Q: The target is the small subunit of nitrite reductase (NADH) from Actinomycetes.

Target sequence: MTVLNDVQVWTTACAYDRLIPGRGVGVLLDDGTQAALFRLDDGSVHAVGNIDPFSGAAVLSRGIVGDRGGRATVQSPLLKQAFALDDGSCLDDPRVSVPVYQVRVTPEGEIQIAA

Starting antibody Fv: VH: QVQLVQSGAEVKKPGSSVKVSCKASGGIISRLAISWVRQAPGQGLEWMGWIVQILDASNYAQKFQGRVIITADESSNTAYMELNSLKSEDTAVYYCAKAKEREDDGDYSTPGEPLDIWGQGTMVTVSS VL: DIVLTQTPLSLPVSLGDQASISCRSSQSIVFSNGDTLLHWYLQKPGQSPKLLIYKVSNRFSGVPDRFSGSGSGTDFTLKISRVEAEDLGVYFCSQASPKLQLTFGAGTKLELK

In silico complex, binder last:
């Protein structure tokens, strides 16, 4: 028997209804990681790393939400590279990605993020 | 049209701090990517850091990590550079400069774009 | 850290000469979006630096067409086709590729023979 000793820590970010579609918020996770949380027009929620790997600045929550080839994206506000919200890949450079975090909406209507 | 006017020269003792101001006119400081660059006498240019206040973003050269604090105050339209624990090697002219706006984004300037407007410089002398 | 190496450090000229200044980066400075954030500045004695060329080859507003920039990858060049007295001073290249961390070359002093 193999047991994985995983500790899943969920951080409450905000109420679902407070998150504006097409906009992001920064969330500080319990391990000090900064996440960028987005709500899309279809009601789905996504969380990625907030650090833009091309600038080193924690600004992706301030980016422009968009779409490329049917994939939802966030475009960095500094150098304009786009990251797919589904897998974190950079559409402008396939060697680069950002982390993607699990999200859930609780029965009470809160968005939670796990690293 | 943007102009950057810096505070006057300062003489400081080793171990003290200096805070140089950079007041913008013809533009809104919070939307400008402001870099600080220094030049020791007879030496080249040395980048210290930048701030883009509207993005809540800043970056510092590793050499100055822990000693430099770059801030901006939108109400006074002024950026500041504070350098702590001064040494004689910190004697230099300190410039503020703004990055040019990208052609495809007119709302704020972006660090990494060229520095198109420079302040007049502020001489800081550190002597014992 | 990316190092920019300028050569020569001193370039004596006669007025009317062509001048060529090299800036070499320690690694490629091309971003994925196609930008190469390599810029050139001139600092005349007693003055703040002034922008000449940005993103390798674009002349800034008011810069005479005798100035041209070229290069790719790690090797970049500033050329002055006919040096005038107002062109004398120190030329710096700069870059910002990794993490928008700016660095400058050590400078090239353009001076009369």
């Amino acid at each position: 028997m193999t047991v994985l000793n995983d500790v899943q820590v969920w951080t409450t970010a905000c109420a679902y209804d407070r998150l504006i579609p097409g906009r992001g918020v920064g969330v500080l996770l319990d391990d000090g990681t900064q996440a960028a949380l987005f709500r899309l027009d279809d009601g789905s929620v996504h969380a990625v790393g907030n650090i833009d790997p091309f600038s080193g600045a924690a600004v992706l929550s301030r980016g422009i939400v968009g779409d490329r080839g049917g994939r939802a994206t966030v475009q960095s506000p500094l150098l304009k590279q786009a990251f797919a919200l589904d897998d974190g890949s950079c559409l402008d450079d396939p060697r680069v990605s950002v982390p993607v975090y699990q999200v859930r909406v609780t029965p009470e209507g809160e968005i939670q993020i796990a690293a | 049209q943007v102009q950057l006017v810096q505070s006057g020269a300062e003489v400081k003792k080793p171990g003290s701090s200096v805070k140089v101001s950079c007041k913008a006119s013809g533009g809104i400081i919070s939307r400008l990517a402001i870099s600080w660059v220094r030049q020791a006498p007879g030496q080249g240019l040395e980048w210290m850091g930048w701030i883009v206040q509207i993005l809540d973003a800043s970056n510092y050269a590793q050499k100055f990590q822990g000693r430099v604090i770059i801030t901006a105050d939108e109400s006074s339209n002024t950026a500041y550079m504070e350098l702590n624990s001064l040494k004689s090697e910190d004697t230099a002219v300190y410039y503020c400069a703004k990055a040019k706006e990208r052609e495809d984004d007119g709302d704020y300037s972006t660090p990494g774009e060229p520095l198109d407007i420079w302040g007049q410089g502020t001489m800081v002398t550190v002597s014992s | 850290d990316i190092v920019l190496t300028q050569t020569p450090l001193s370039l004596p000229v006669s007025l009317g000469d062509q001048a060529s200044i090299s800036c070499r980066s320690s690694q490629s400075i091309v971003f994925s979006n196609g930008d190469t954030l390599l810029h050139w500045y001139l600092q005349k004695p007693g003055q703040s630096p002034k922008l000449l060329i940005y993103k390798v080859s674009n002349r800034f507003s008011g810069v005479p067409d005798r100035f041209s920039g070229s290069g790719s990858g790690t090797d970049f060049t500033l050329k002055i086709s006919r040096v005038e007295a107002e062109d004398l001073g120190v030329y710096f290249c700069s870059q910002a590729s990794p993490k928008l961390q700016l660095t400058f070359g050590a400078g090239t002093k353009l001076e009369l023979k």

A: All structures and binding effects here are predictions from modelled interfaces, not measurements.

Q: With H: and L: marking the sequentially numbered heavy and light chains, and target residues unprefixed, what do H:I54L and H:L55T do in CDR-H2?

A: Predicted affinity decreases sharply, and the model finds no reliable pose. In the parent sequence, H:I54 makes a backbone hydrogen bond to R62, and H:L55 rests against R62, P77 and L78. Threonine may be too short and polar for that largely nonpolar patch, though either mutation could be responsible.

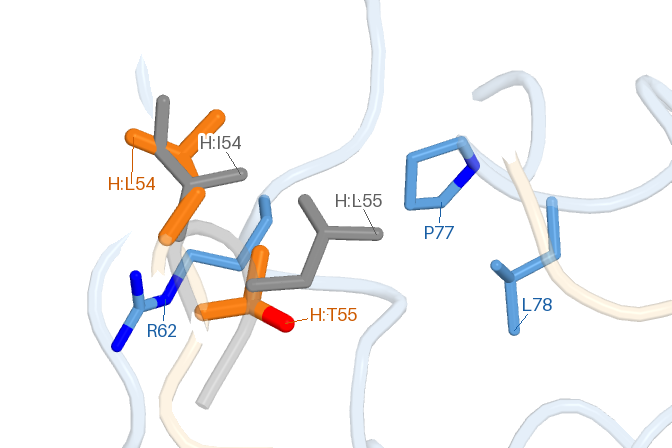
H:I54L and H:L55T are overlaid on the parent pose near R62, P77 and L78, with old side chains gray, new ones orange and target residues blue. In every panel, a dashed line is a polar contact in that particular model; the text follows the consensus of the predictions, so the two can differ.

Q: What about L:S32G and L:N33G in CDR-L1?

A: They bring a large predicted loss, with no dependable placement. L:S32 touches F54 and D93 and hydrogen bonds to Q81, while L:N33 bonds to the L79 backbone. Glycines remove both polar side chains and may loosen the loop.

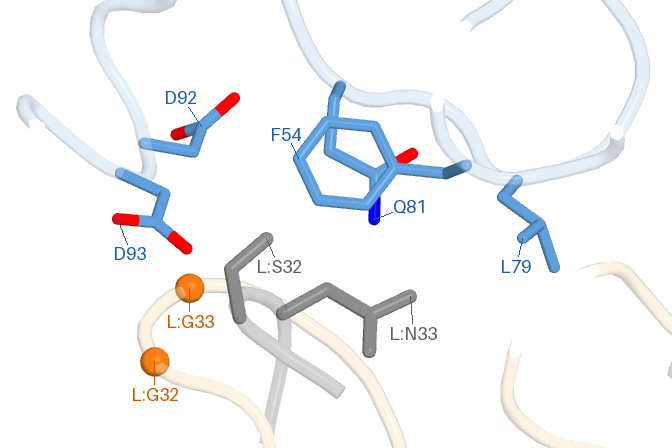
L:S32G and L:N33G are shown with F54, L79, Q81 and D93.

Q: The next step pairs L:S97N with L:L100F in CDR-L3. How does it fare?

A: By the model, it is much less likely to bind, and its pose is unresolved. L:S97 has no lasting target contact, but L:L100 sits against S55 and L79, where a rigid aromatic ring may fit poorly. The two effects cannot be separated.

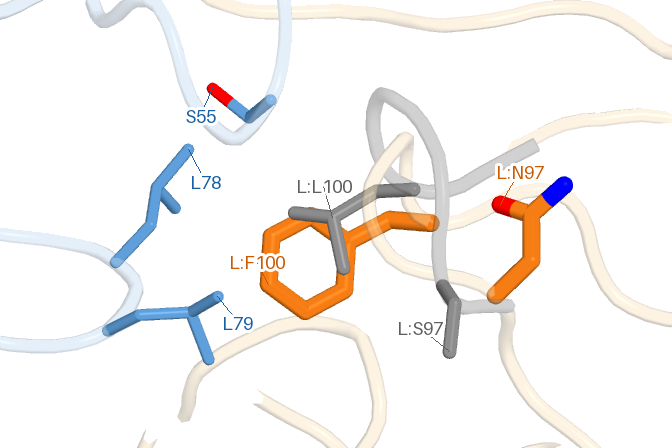
L:L100F and L:S97N appear beside S55, L78 and L79.

Q: And H:R102Y in CDR-H3, with L:L37I and L:S97M?

A: These are predicted to weaken binding, and the pose becomes uncertain. Only H:R102 has a steady target contact in the parent, lying against K80. The light-chain mutations might act through loop shape, but the contacts do not identify a cause.

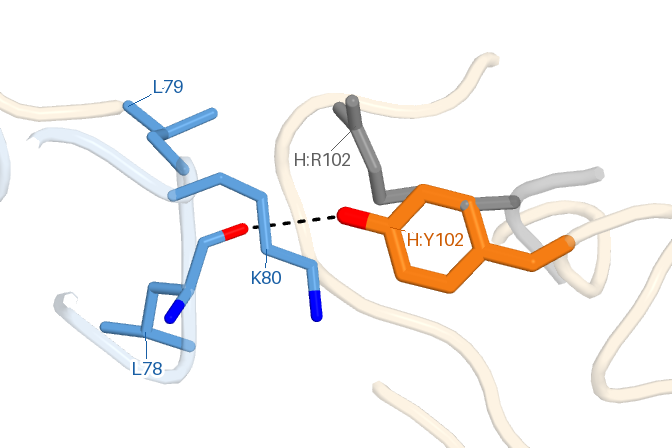
H:R102Y is shown near L78, L79 and K80.

Q: What does L:F31Y do in CDR-L1?

A: Predicted affinity increases, and this becomes the parent sequence. The phenylalanine contacts L79, whereas the tyrosine lies against both L79 and F54. It keeps the aromatic ring and adds a hydroxyl, and the broader coverage of hydrophobic surface plausibly explains the gain.

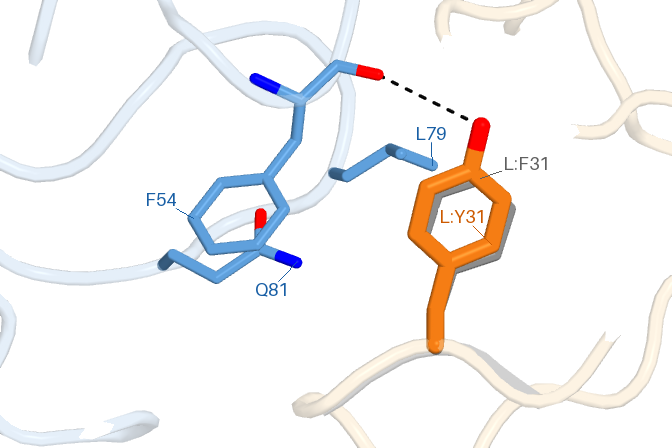
L:F31Y is shown with F54, L79 and Q81.

Q: How about H:T110V in CDR-H3 with L:A96G in CDR-L3?

A: The result is a predicted loss. Valine leans on L78 just as threonine does, and L:96 makes no steady contact either way. H:R102 gains hydrogen bonds to the P77 and L78 backbones, and the K80 salt bridge passes from H:D105 to H:D104. None of this clearly explains the outcome.

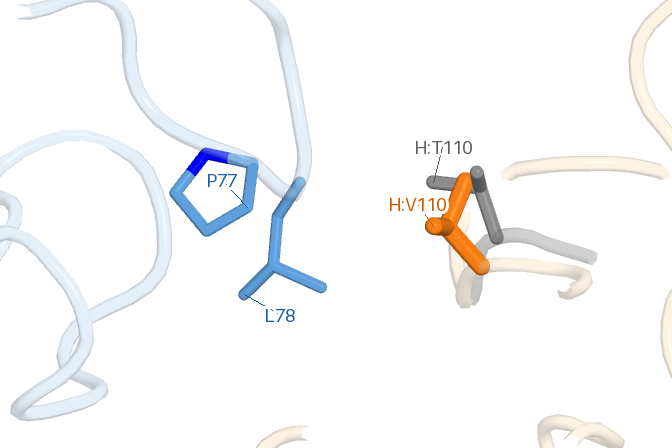
H:T110V appears next to P77 and L78.

Q: What follows from H:L55K and L:S32Y?

A: The variant is predicted to bind far more weakly, with no convincing pose. H:L55 covers R62, P77 and L78, and its backbone bonds to R62 in this parent. Lysine would bring a positive charge near that arginine. Tyrosine could also crowd the spot where L:S32 meets Q81 and D93.

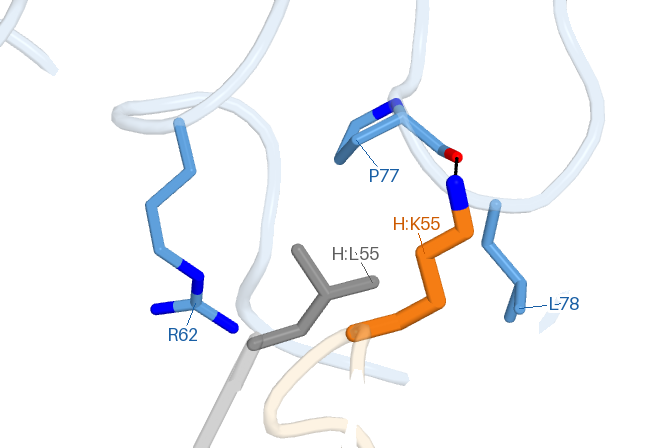
H:L55K is shown with R62, P77 and L78.

Q: What happens with L:K99P in CDR-L3?

A: Predicted affinity is essentially unchanged, so the parent stays. The lysine contacts S55 and makes a backbone hydrogen bond with F54; proline, which has no amide hydrogen, only grazes P53 through G56. H:N59 gains a bond to the S55 backbone and L:P98 meets F54. These perhaps offset the loss of the H:Y108 bond to the P77 backbone and of packing by H:T110 on L78 and L:Y31 on L79.

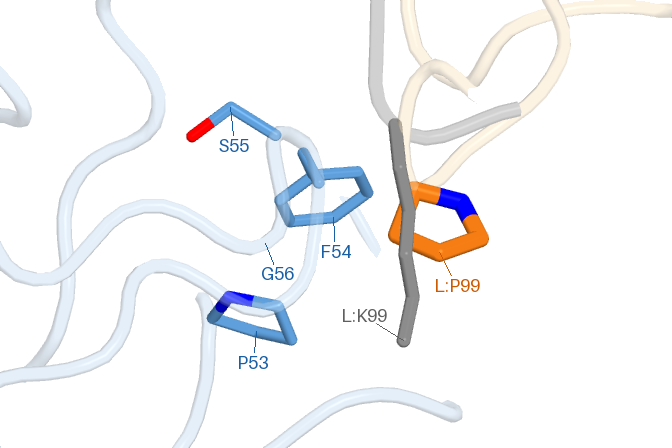
L:K99P is shown beside P53, F54, S55 and G56.

Q: And H:R102S together with L:Y31N?

A: Predicted affinity decreases, and the antibody shifts on the target. Serine gives up the arginine's contact with K80. Asparagine merely brushes K80, leaving behind the F54 and L79 surface that tyrosine covers. H:W50 now reaches L78, but H:L55 loses its bond to R62 and H:Y108 trades the P77 backbone for that of R62. Both smaller side chains may anchor the pose less well.

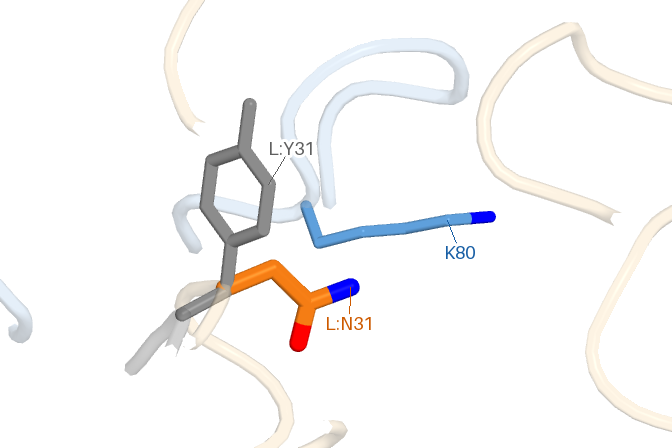
L:Y31N is shown near K80, with the parent overlaid on the new pose.

Q: What about L:Y31L with L:L100S?

A: The model gives a large loss in affinity and no trustworthy pose. L:Y31 covers F54 and L79, while L:L100 contacts S55, L78 and L79. Losing the ring and shrinking the leucine to a polar serine probably leaves this hydrophobic patch poorly covered.

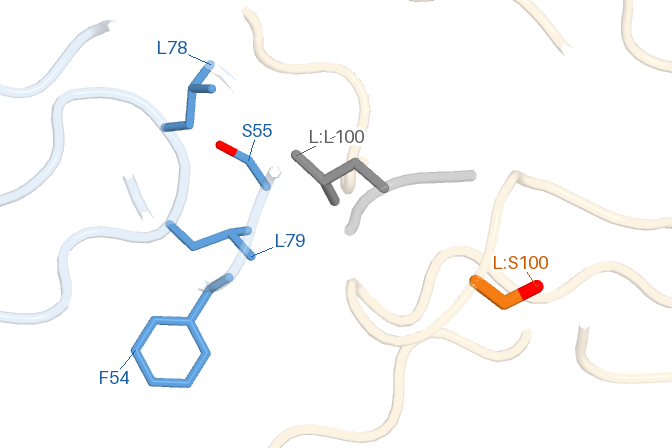
L:L100S is overlaid on the parent pose with F54, S55, L78 and L79.

Q: What does L:S32G do alone?

A: It is predicted to weaken binding greatly, again without a settled pose. The serine's hydrogen bond to Q81 and contact with D93 evidently matter here, or glycine makes the loop too flexible. This mutation could account for the earlier double-glycine result by itself.

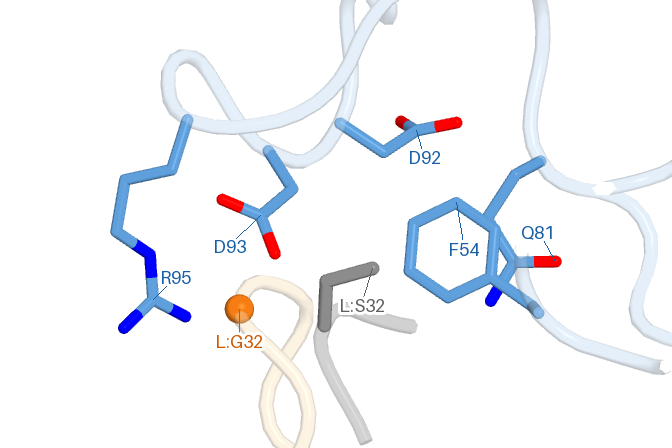
L:S32G appears with F54, Q81, D92, D93 and R95.

Q: The next step combines H:S58Y in CDR-H2 with L:K99P. What is the result?

A: It is a predicted gain, and both mutations enter the parent sequence. H:S58 has no steady contact, and the tyrosine only skims G56 and A57. Proline again gives up the backbone bond with F54. Elsewhere, H:W50 settles against S55 and L78 and H:D56 forms a salt bridge with R62, while H:L55 stops packing against R62 and both H:R102 and H:D105 release K80. Since L:K99P alone is neutral, the tyrosine seems to make the difference, at least alongside proline, perhaps by reseating CDR-H2.

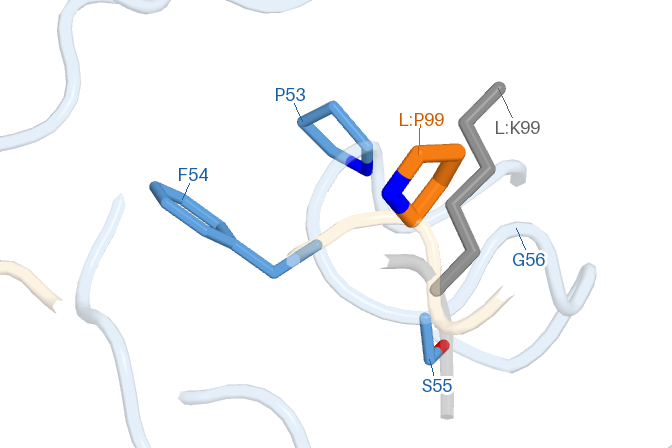
L:K99P is shown along P53, F54, S55 and G56.

Q: How do H:Y58V and H:P111Q fare?

A: Predicted affinity falls steeply, and no clear pose emerges. Valine removes the ring near G56 and A57. Glutamine replaces a CDR-H3 proline that rests on L78 with a flexible, polar residue, which could disturb both packing and loop shape. Either mutation may be the cause.

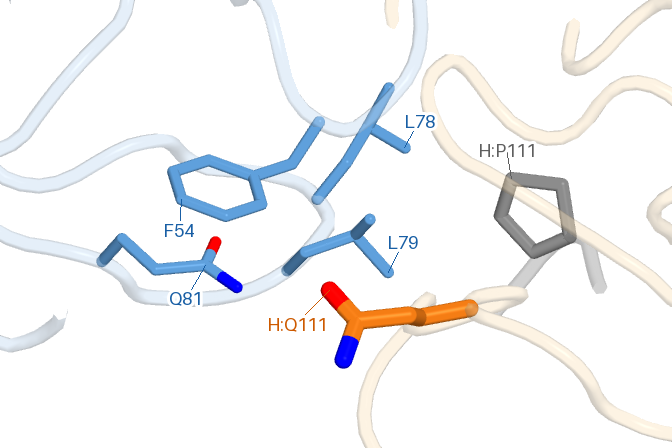
H:P111Q is overlaid on the parent pose near F54, L78, L79 and Q81.

Q: And H:A57W in CDR-H2 with L:P98F in CDR-L3?

A: This variant is far less likely to bind, by the model, which cannot place it reliably. H:A57 lies at the edge of the target's A57, V59 and L78, and L:P98 contacts F54. There may be too little room for the large rings, and replacing proline also removes a backbone constraint.

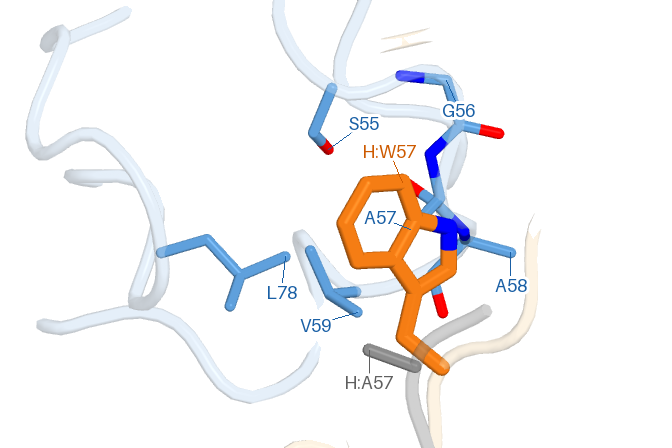
H:A57W is overlaid on the parent pose beside target residues S55 through V59 and L78.

Q: What about L:I29V, L:Y31F and L:P98E?

A: Together they are predicted to bind more weakly. In this parent L:Y31 hydrogen bonds to Q81; phenylalanine cannot, and lies against F54 and L79 instead, while L:S32 picks up Q81 and F54. Glutamate keeps the proline's contact with F54 but puts a charge beside a nonpolar ring, a possible cost. L:29 stays out of steady contact, and no mutation is isolated.

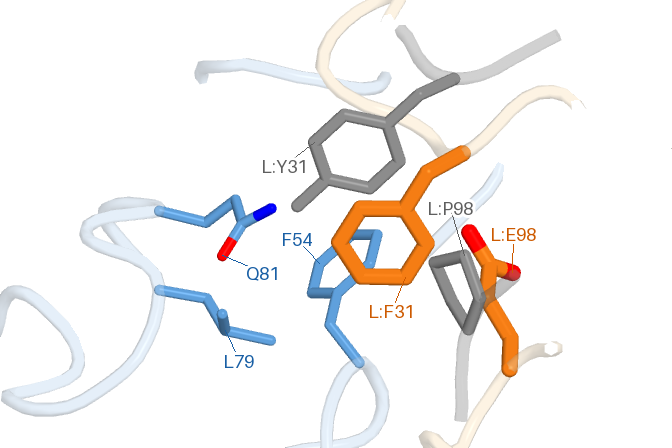
L:Y31F and L:P98E are shown with F54, L79 and Q81.

Q: What does H:T110V do by itself?

A: Predicted affinity decreases. Threonine and valine both make only glancing contact with L78 and L79, so swapping the hydroxyl for a methyl adds no evident packing. The contacts do not explain the loss.

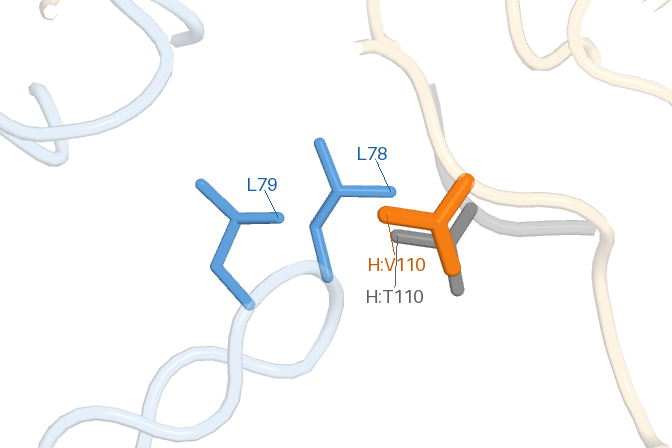
H:T110V is shown near L78 and L79.

Q: And H:T110V combined with H:G112L in CDR-H3 and L:A96G?

A: This variant is predicted to bind more tightly, and all three mutations are kept. Valine now sits firmly against L78 and L79, and leucine reaches L79 where glycine has no steady contact. L:96 still makes none. H:P111 leaves L78, and L:Y31 loses its bond to Q81. Fuller burial of the target's leucines is a plausible reason, but H:G112L is never tested alone, so the credit belongs to the combination.

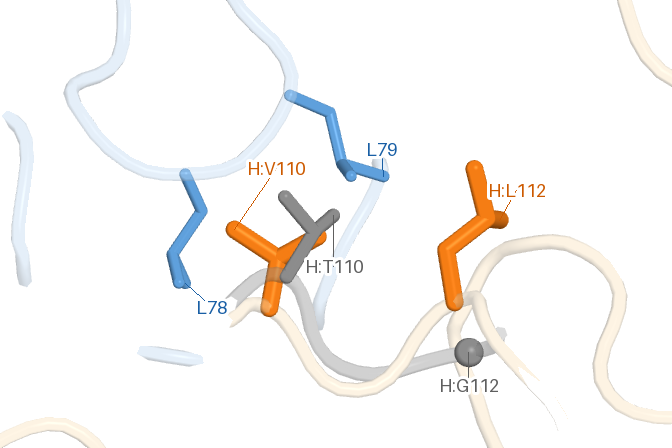
H:T110V and H:G112L appear with L78 and L79.

Q: Which design is best overall?

A: The one carrying H:S58Y, H:T110V, H:G112L, L:F31Y, L:A96G and L:K99P. It is predicted to bind much more tightly than the start, and its interface is modelled with confidence.

Final sequence: VH: QVQLVQSGAEVKKPGSSVKVSCKASGGIISRLAISWVRQAPGQGLEWMGWIVQILDAYNYAQKFQGRVIITADESSNTAYMELNSLKSEDTAVYYCAKAKEREDDGDYSVPLEPLDIWGQGTMVTVSS VL: DIVLTQTPLSLPVSLGDQASISCRSSQSIVYSNGDTLLHWYLQKPGQSPKLLIYKVSNRFSGVPDRFSGSGSGTDFTLKISRVEAEDLGVYFCSQGSPPLQLTFGAGTKLELK

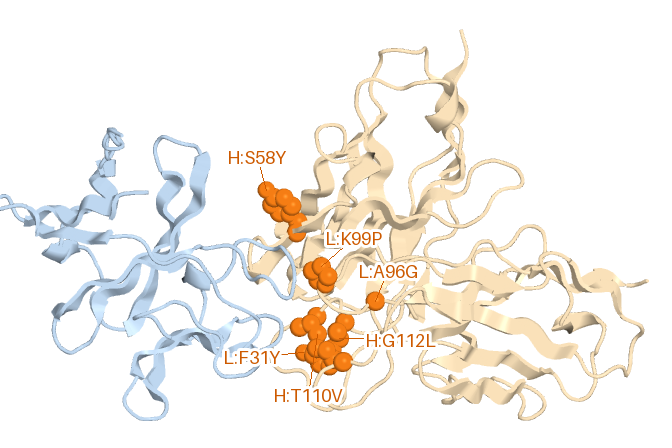
The whole final complex shows the target in pale blue, the antibody in pale orange and side chains that differ from the start as orange spheres.

Q: What does this target want from a binder?

A: The predictions favor nonpolar coverage of the loop holding P77, L78 and L79, supplied by H:W50, H:L55, H:Y108, H:V110, H:L112 and L:L100. On the neighboring loop, L:P98 meets F54, and H:W50 and L:L100 meet S55. Polar contacts complete the site: acidic H:D56 pairs with R62, the H:L55 backbone also bonds to R62, and H:N59 and H:Y108 bond to the S55 and P77 backbones. The K80 salt bridge appears dispensable.

The model also favors tyrosine at L:31 and H:58 and serine at L:32, although none is a main contact in the final pose. It disfavors glycine at L:32, and valine at H:110 without the accompanying mutations. On evidence from combined mutations only, it also argues against polar or charged replacements at H:55, H:111 and L:100, nonaromatic residues at L:31, and bulky rings at H:57, L:32, L:98 and L:100.